Interviewer: The target is beta-hydroxyacyl-ACP dehydratase from Streptomyces: MSTATEVGTRAEVPHGFDRLVELVPGERAVAVRNIPATLPVFDHHFPRHPILPGVLLLESMADLAKAVAGGDPAGWRLASVRGVRWKHFVAPGDQVEITVEVTARTQQTTDVRTTARVEGRVVAAARLLTLVSADEPREGTA

The starting minibinder is: PEEVIVAEVEKLVARFHRDAPELDLTLIVDKNPNGYVVRLVAGKDTPEALDAFIASSKRVLESQ

Backbone model:
């Protein structure tokens, strides 16, 4: 464990995240994304009131879910969403902590619940995101 | 300031629905005395529809 972790601390950080807090493959993950003030979207969304667009949070939730689902993250696609809500604005300088918890699995699907927090406050959540495996044979789960 | 931001979000949501009417995904802004919530409601979703939703949303954001 220590050798791989020591050599590439960011090698295990999922794409689009700055720090991996916890990863239990197939079960759950927690990761942090920093929201830099330099994102070009803040020039227009919104003048004098820079706010992170909710779709970018949804994308981050899906990306972490792909990391939890296992294997190559590119082998998973977001196929269904339920109960997606954005409750509070996320601003430049915020650290968004995203938690993904697996609620069900089949060979070809992974269902998760997701939560995004800033300083402990829930800013967005999804009751259910379903990922489907790209149609790559895994030769069963045996 | 919150009400100003929510009004801008409502305008953006209306533009999204106008520009991508074929997607069976709806953004809803619910306001109440204690705040607001934006919800995404999917009628039927597929990987292609969700990919298109994300791409269309980003395109609307970039066209400002």
């Amino acid at each position: 464990m220590s050798t791989a972790t020591e050599v590439g601390t960011r090698a295990e950080v999922p794409h689009g995240f700055d720090r991996l807090v916890e990863l239990v493959p197939g079960e759950r993950a927690v990761a942090v994304r920093n929201i830099p003030a330099t994102l070009p979207v803040f020039d227009h969304h919104f003048p004098r009131h820079p706010i992170l667009p909710g779709v970018l949070l949804l994308e981050s939730m899906a990306d972490l879910a792909k990391a939890v689902a296992g294997g190559d993250p590119a082998g998973w696609r977001l196929a269904s969403v339920r109960g997606v809500r954005w409750k509070h604005f996320v601003a430049p300088g915020d650290q968004v902590e995203i938690t993904v918890e697996v609620t069900a699995r089949t060979q070809q699907t992974t269902d998760v619940r997701t939560t995004a927090r800033v300083e402990g406050r829930v800013v967005a959540a999804a009751r259910l995101l379903t990922l489907v495996s790209a149609d790559e044979p895994r030769e069963g789960t045996a | 300031p919150e009400e100003v931001i929510v009004a801008e979000v409502e305008k953006l949501v209306a533009r999204f629905h106008r520009d991508a009417p074929e997607l069976d995904l709806t953004l809803i802004v619910d306001k109440n005395p204690n705040g607001y919530v934006v919800r995404l409601v999917a009628g039927k979703d597929t990987p292609e529809a969700l990919d298109a939703f994300i791409a269309s949303s980003k395109r609307v954001l970039e066209s400002q």

Designer: All structures and binding effects here come from computation, not measurement.

Interviewer: The first candidate carries E8W, V9T and V37Y. Binder E8 and V9 rest against target F46, and V37 against target R85. What is the expected binding outcome?

Designer: Probably greatly diminished binding. No reliable placement emerges, so contacts can't tell us which substitution matters.

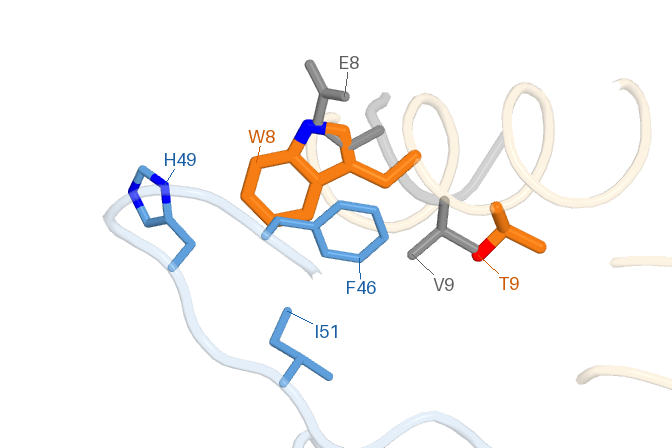
E8W and V9T near target F46, H49 and I51, with old side chains gray, new ones orange and target residues blue. The close-ups each come from a single predicted structure, whose polar contacts are dashed; the description keeps to bonds found in a majority of the models.

Interviewer: Next are E2M, V4M and V38T. E2 touches target F89, V4 grazes target H49, and V38 pairs backbones with target W86. Do they weaken or strengthen binding?

Designer: They weaken predicted binding. M2 and T38 keep those contacts, and M4 has no steady partner. Binder R39 now sits near target R85, so repulsion between positive charges may contribute.

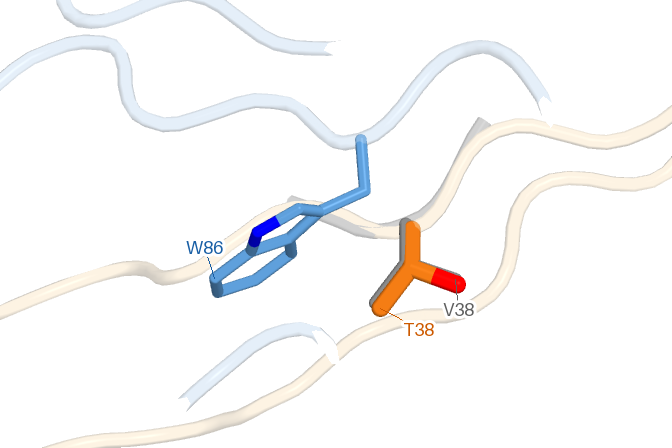
V38T beside target W86.

Interviewer: Do E8P, F53W and I54K improve binding? E8 meets target F46, F53 brushes target V55 and L58, and I54 leans on V55.

Designer: No, predicted binding is far worse, and the placement is uncertain. Proline may disrupt the first helix, and lysine may suit a nonpolar patch poorly.

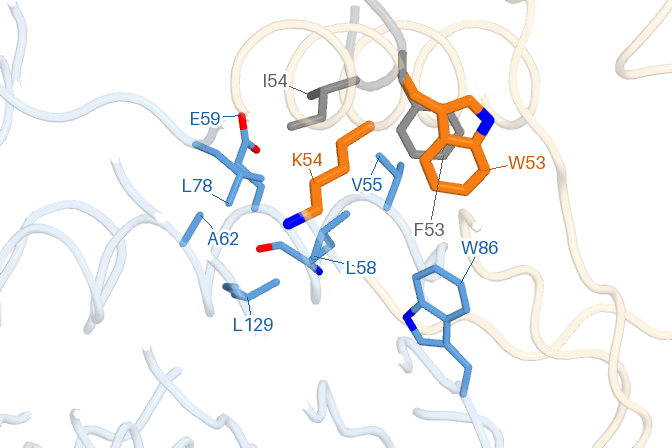
I54K and F53W on the template's pose, near target V55, L58 and E59.

Interviewer: What is expected of V4I, T46E and F53I? The old residues only skim the target: V4 at H49, T46 at L78 and A79, and F53 at V55 and L58.

Designer: Probably much poorer binding, with no dependable pose. Those faint contacts don't explain so large a loss.

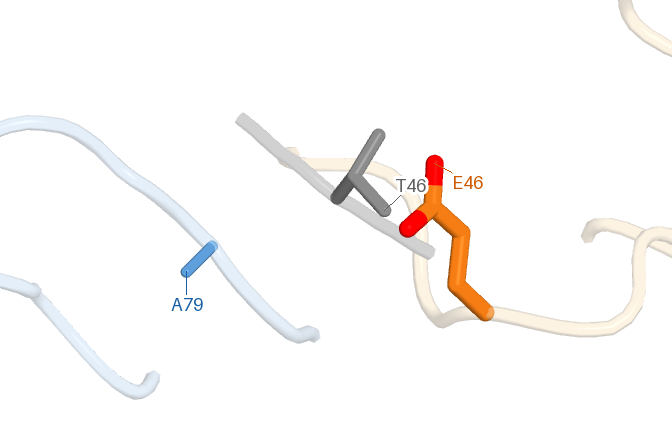
T46E on the template's pose, beside target A79.

Interviewer: Binder Y36 lies against target F89. Does Y36L weaken or strengthen binding?

Designer: It sharply weakens predicted binding. L36 still reaches F89, while binder R39 replaces V37 against target R85. An aromatic ring may seat this strand better than leucine does.

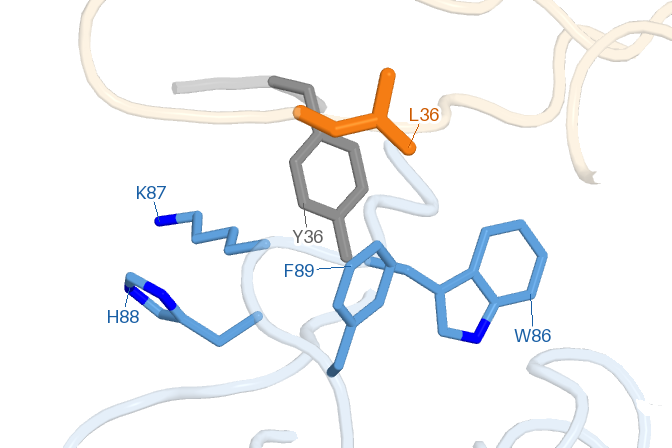
Y36L near target W86, K87, H88 and F89.

Interviewer: Binder L40 nestles among target V81, V84 and W86, pairing backbones with V84. Does L40F improve binding?

Designer: No, it is predicted to be much worse. F40 keeps only W86 and loses the backbone hydrogen bond. The rigid ring probably fits badly enough to disturb strand pairing.

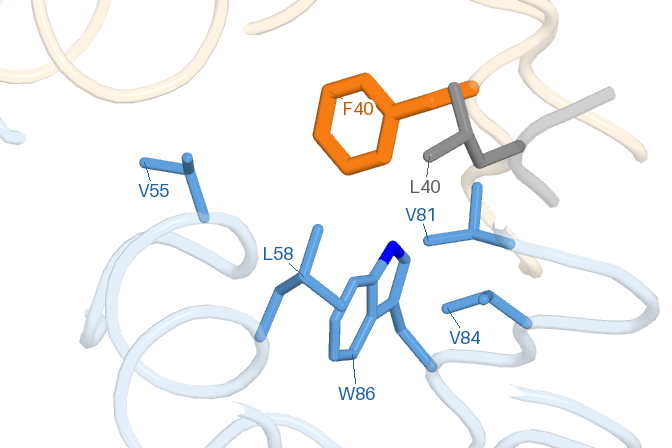
L40F among target V81, V84 and W86.

Interviewer: What is the expected outcome of K11E, R39E and E48G? K11 has no steady partner, R39 grazes target V84, R85 and W86, and E48 forms a salt bridge with target R77.

Designer: Probably improved binding, and this becomes the template. E11 hydrogen-bonds to target H45, E39 forms a salt bridge with target R82, and G48 hardly reaches R77. The binder shifts, with L40 now pairing with target V81. An acid plausibly suits this arginine-bearing target strand, though no substitution is isolated.

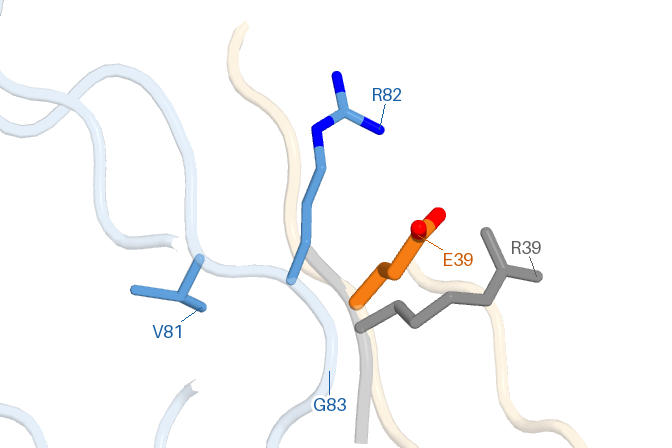
R39E near target V81, R82 and G83, with the earlier binder overlaid on the candidate's pose.

Interviewer: Do E11P, L40Y and A42I weaken or strengthen binding? E11 bonds to target H45, while L40 and A42 pair backbones with target V81 and A79.

Designer: They greatly weaken predicted binding. Both pairings survive and Y40 adds target L58 and V84, but P11 loses H45. Proline may distort the helix, or the larger side chains may crowd the interface.

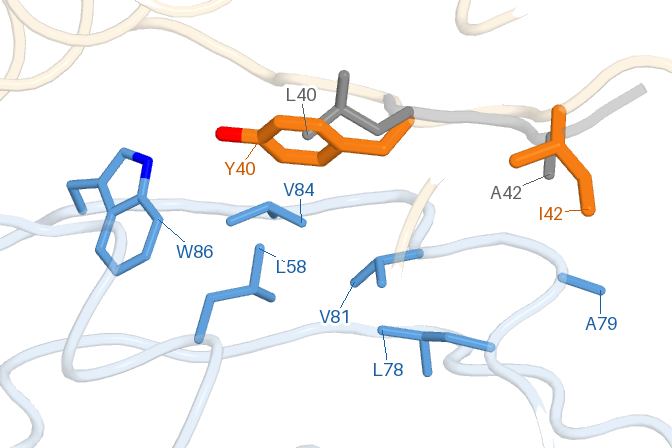
L40Y and A42I near target L58, A79, V81 and V84.

Interviewer: Binder D51 forms a salt bridge with target K66, touches target R77 and hydrogen-bonds to the backbone of target L78. Does D51Y improve binding?

Designer: No, the prediction is far worse, with no settled placement. A bulky, neutral tyrosine probably cannot replace a small acid that serves both the lysine and the backbone.

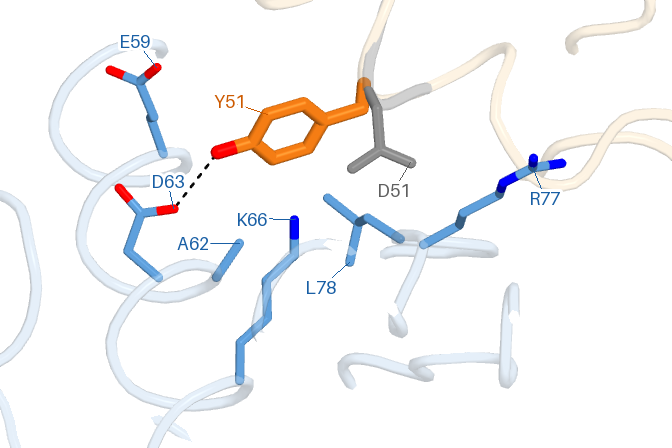
D51Y near target K66, R77 and L78.

Interviewer: What is expected of L12I, E39M and A42Y? L12 touches target W86, E39 bridges to target R82, and A42 pairs with target A79.

Designer: Probably much diminished binding, and the pose is unreliable. Methionine cannot make the salt bridge and tyrosine may be too large, but either explanation is tentative.

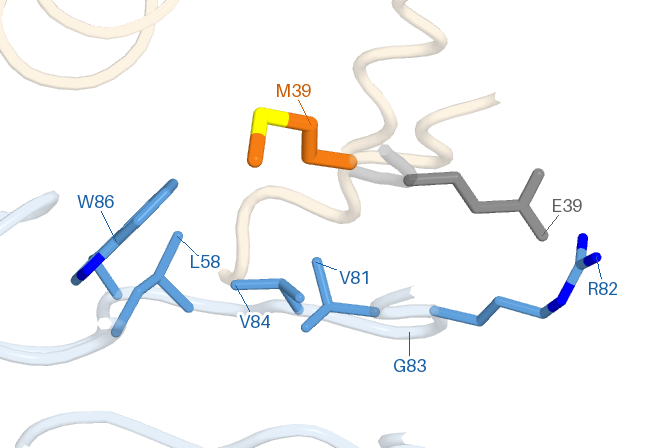
E39M on the template's pose, near target V81, R82 and G83.

Interviewer: Now V4I and V37T accompany D51Y. V4 touches target I51 and F89, V37 touches target G83 and R85, and D51 holds target K66, R77 and L78. Weaker or stronger?

Designer: Far weaker, by prediction. I4 adds target H49, and T37 loses R85. Y51 hydrogen-bonds to target D63 but lacks the K66 salt bridge and L78 backbone bond. Since D51Y does so badly alone, it could account for this.

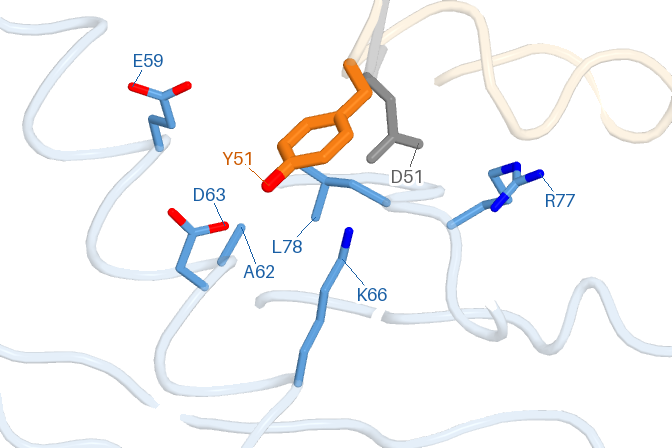
D51Y near target D63, K66 and L78.

Interviewer: Binder V9 only just reaches target W86. Does V9Y improve binding?

Designer: Yes, predicted binding improves, and Y9 joins the template. It lies against target G54, V55 and W86 and hydrogen-bonds to the backbones of the first two. Its longer reach and polar tip probably help. Binder E2 also gains a salt bridge with target R85.

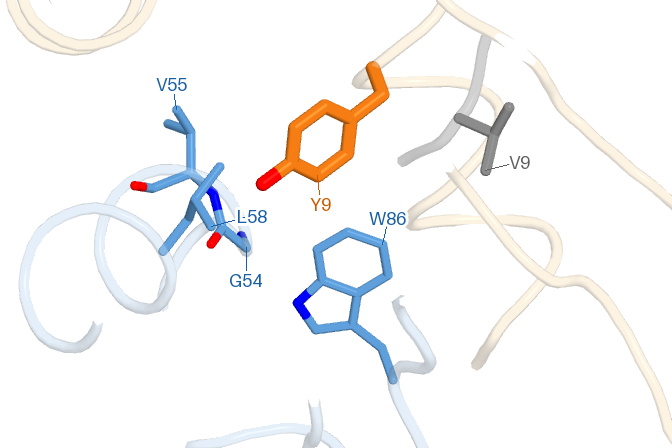
V9Y near target G54, V55 and W86, with the earlier binder overlaid on the candidate's pose.

Interviewer: What is the expected outcome of E39L, L40V and P47R? E39 bridges to target R82, L40 sits on target V81, and P47 brushes target R77 and L78.

Designer: Probably much poorer binding. L39 touches R82 without a salt bridge, V40 keeps only its backbone bond, and R47 finds no steady partner. Lost charge pairing and a looser fit may both contribute.

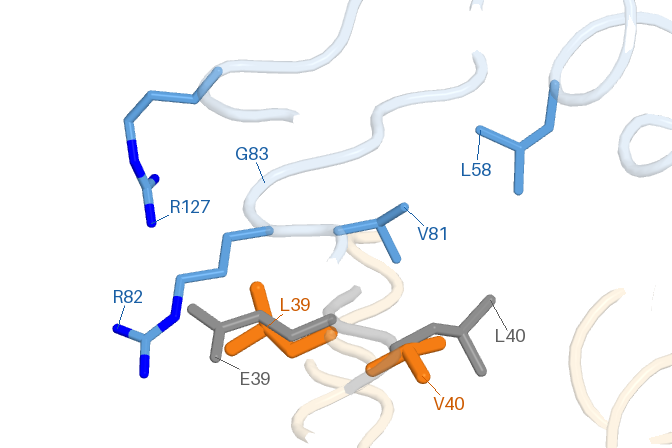
E39L and L40V near target V81, R82 and G83.

Interviewer: Binder S56 makes no lasting target contact. Does S56H weaken or strengthen binding?

Designer: Neither; predicted binding is about steady, and the template keeps serine. Histidine makes no lasting contact either, which probably explains it.

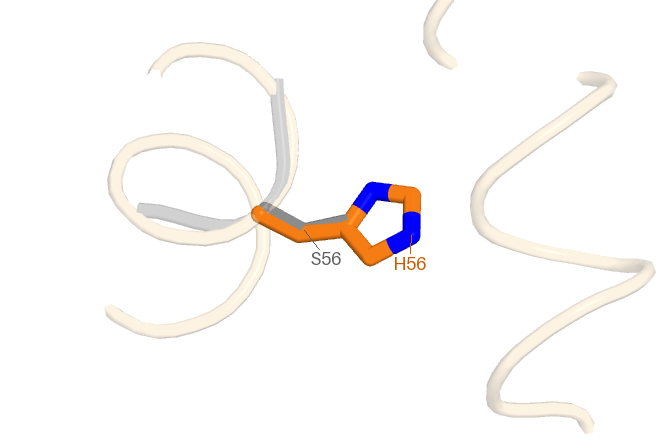
S56H, with no target residue close enough to draw.

Interviewer: Do E8Y, L40R and K58F improve binding? E8 hydrogen-bonds to target H45, L40 sits on target V81, and K58 forms a salt bridge with target E59.

Designer: No, predicted binding is far worse, with no trustworthy pose. The candidate removes two charged partners and puts a charge at a nonpolar site, any of which could hurt.

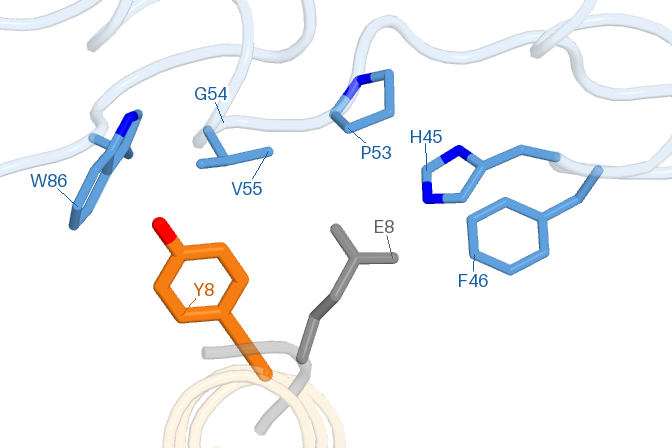
E8Y on the template's pose, near target H45, F46 and W86.

Interviewer: Binder E2 has that salt bridge with target R85. What is expected of E2Q?

Designer: Probably unchanged binding, so E2 stays. Q2 merely grazes target W86, and binder N34 loses its backbone bond to R85. These links near the binder's tip seem dispensable.

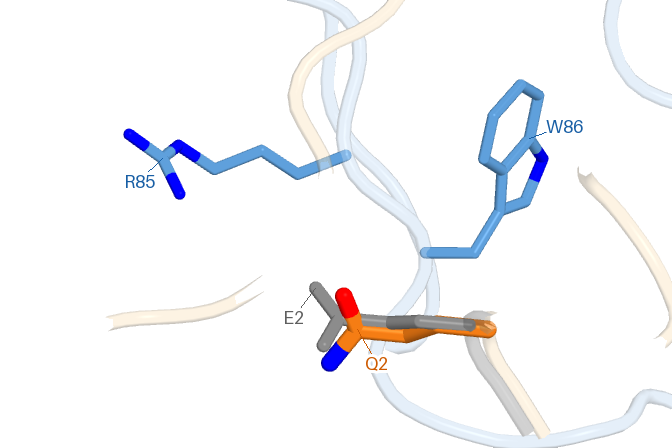
E2Q near target R85 and W86.

Interviewer: Do Y9Q, I28T and S56H weaken or strengthen binding? Y9 engages target G54, V55 and W86, while I28 and S56 have no steady partners.

Designer: They strengthen predicted binding, and all three are kept. Q9 retains only W86, T28 and H56 stay off the interface, and binder V38 gains a backbone bond with target G83. Better strand pairing may compensate for the lost tyrosine contacts. S56H alone is neutral, which points toward the other two without separating them.

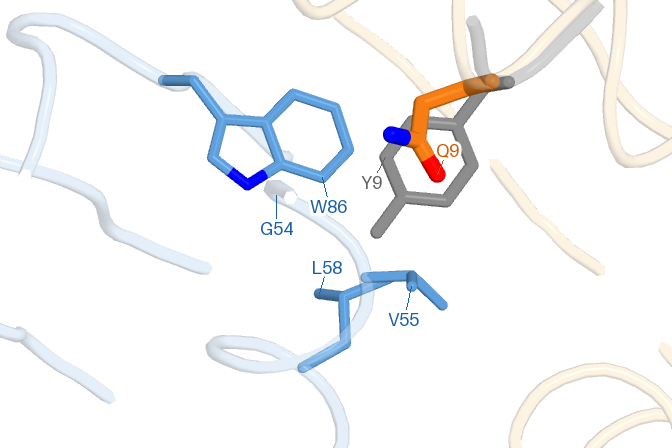
Y9Q near target G54, V55, L58 and W86.

Interviewer: Which design is best overall?

Designer: That last candidate, predicted to bind far better than the start, with a confidently modelled interface. It carries V9Q, K11E, I28T, R39E, E48G and S56H: PEEVIVAEQEELVARFHRDAPELDLTLTVDKNPNGYVVELVAGKDTPGALDAFIAHSKRVLESQ

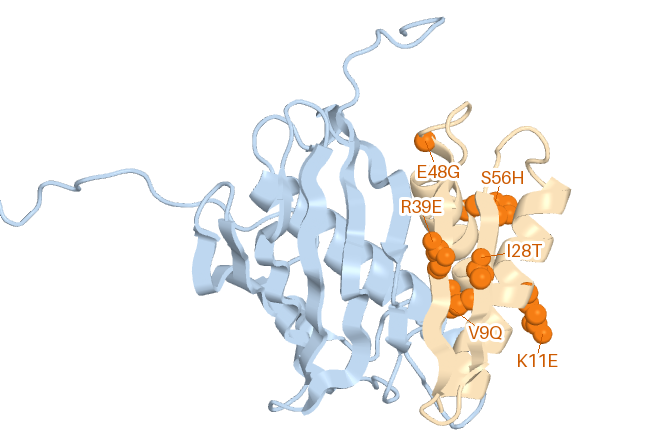
The final complex, with the target pale blue, the binder pale orange and side chains that differ from the start as orange spheres.

Interviewer: What does this target want from a binder?

Designer: The predictions favor a strand whose V38, L40 and A42 pair backbones with the target between A79 and V84. Leucine suits position 40: phenylalanine alone does badly, as do combinations containing tyrosine, valine or arginine there. Position 36 prefers tyrosine to leucine.

They also favor matched charges, most clearly binder D51 at target K66. Binder E39 at target R82 and K58 at target E59 fit that pattern, though neither is isolated.

The helices supply the rest. Binder E8 hydrogen-bonds to target H45, V4 and I5 cover target F89, and I54 covers target V55 and L58. Position 9, beside target W86, accommodates tyrosine or glutamine, while 2 and 56 tolerate the single changes tried.

The predictions argue against losing the acid at 51 and, less firmly, against helix prolines, bulky residues at 8 or 42, and positive charge near the target's arginines.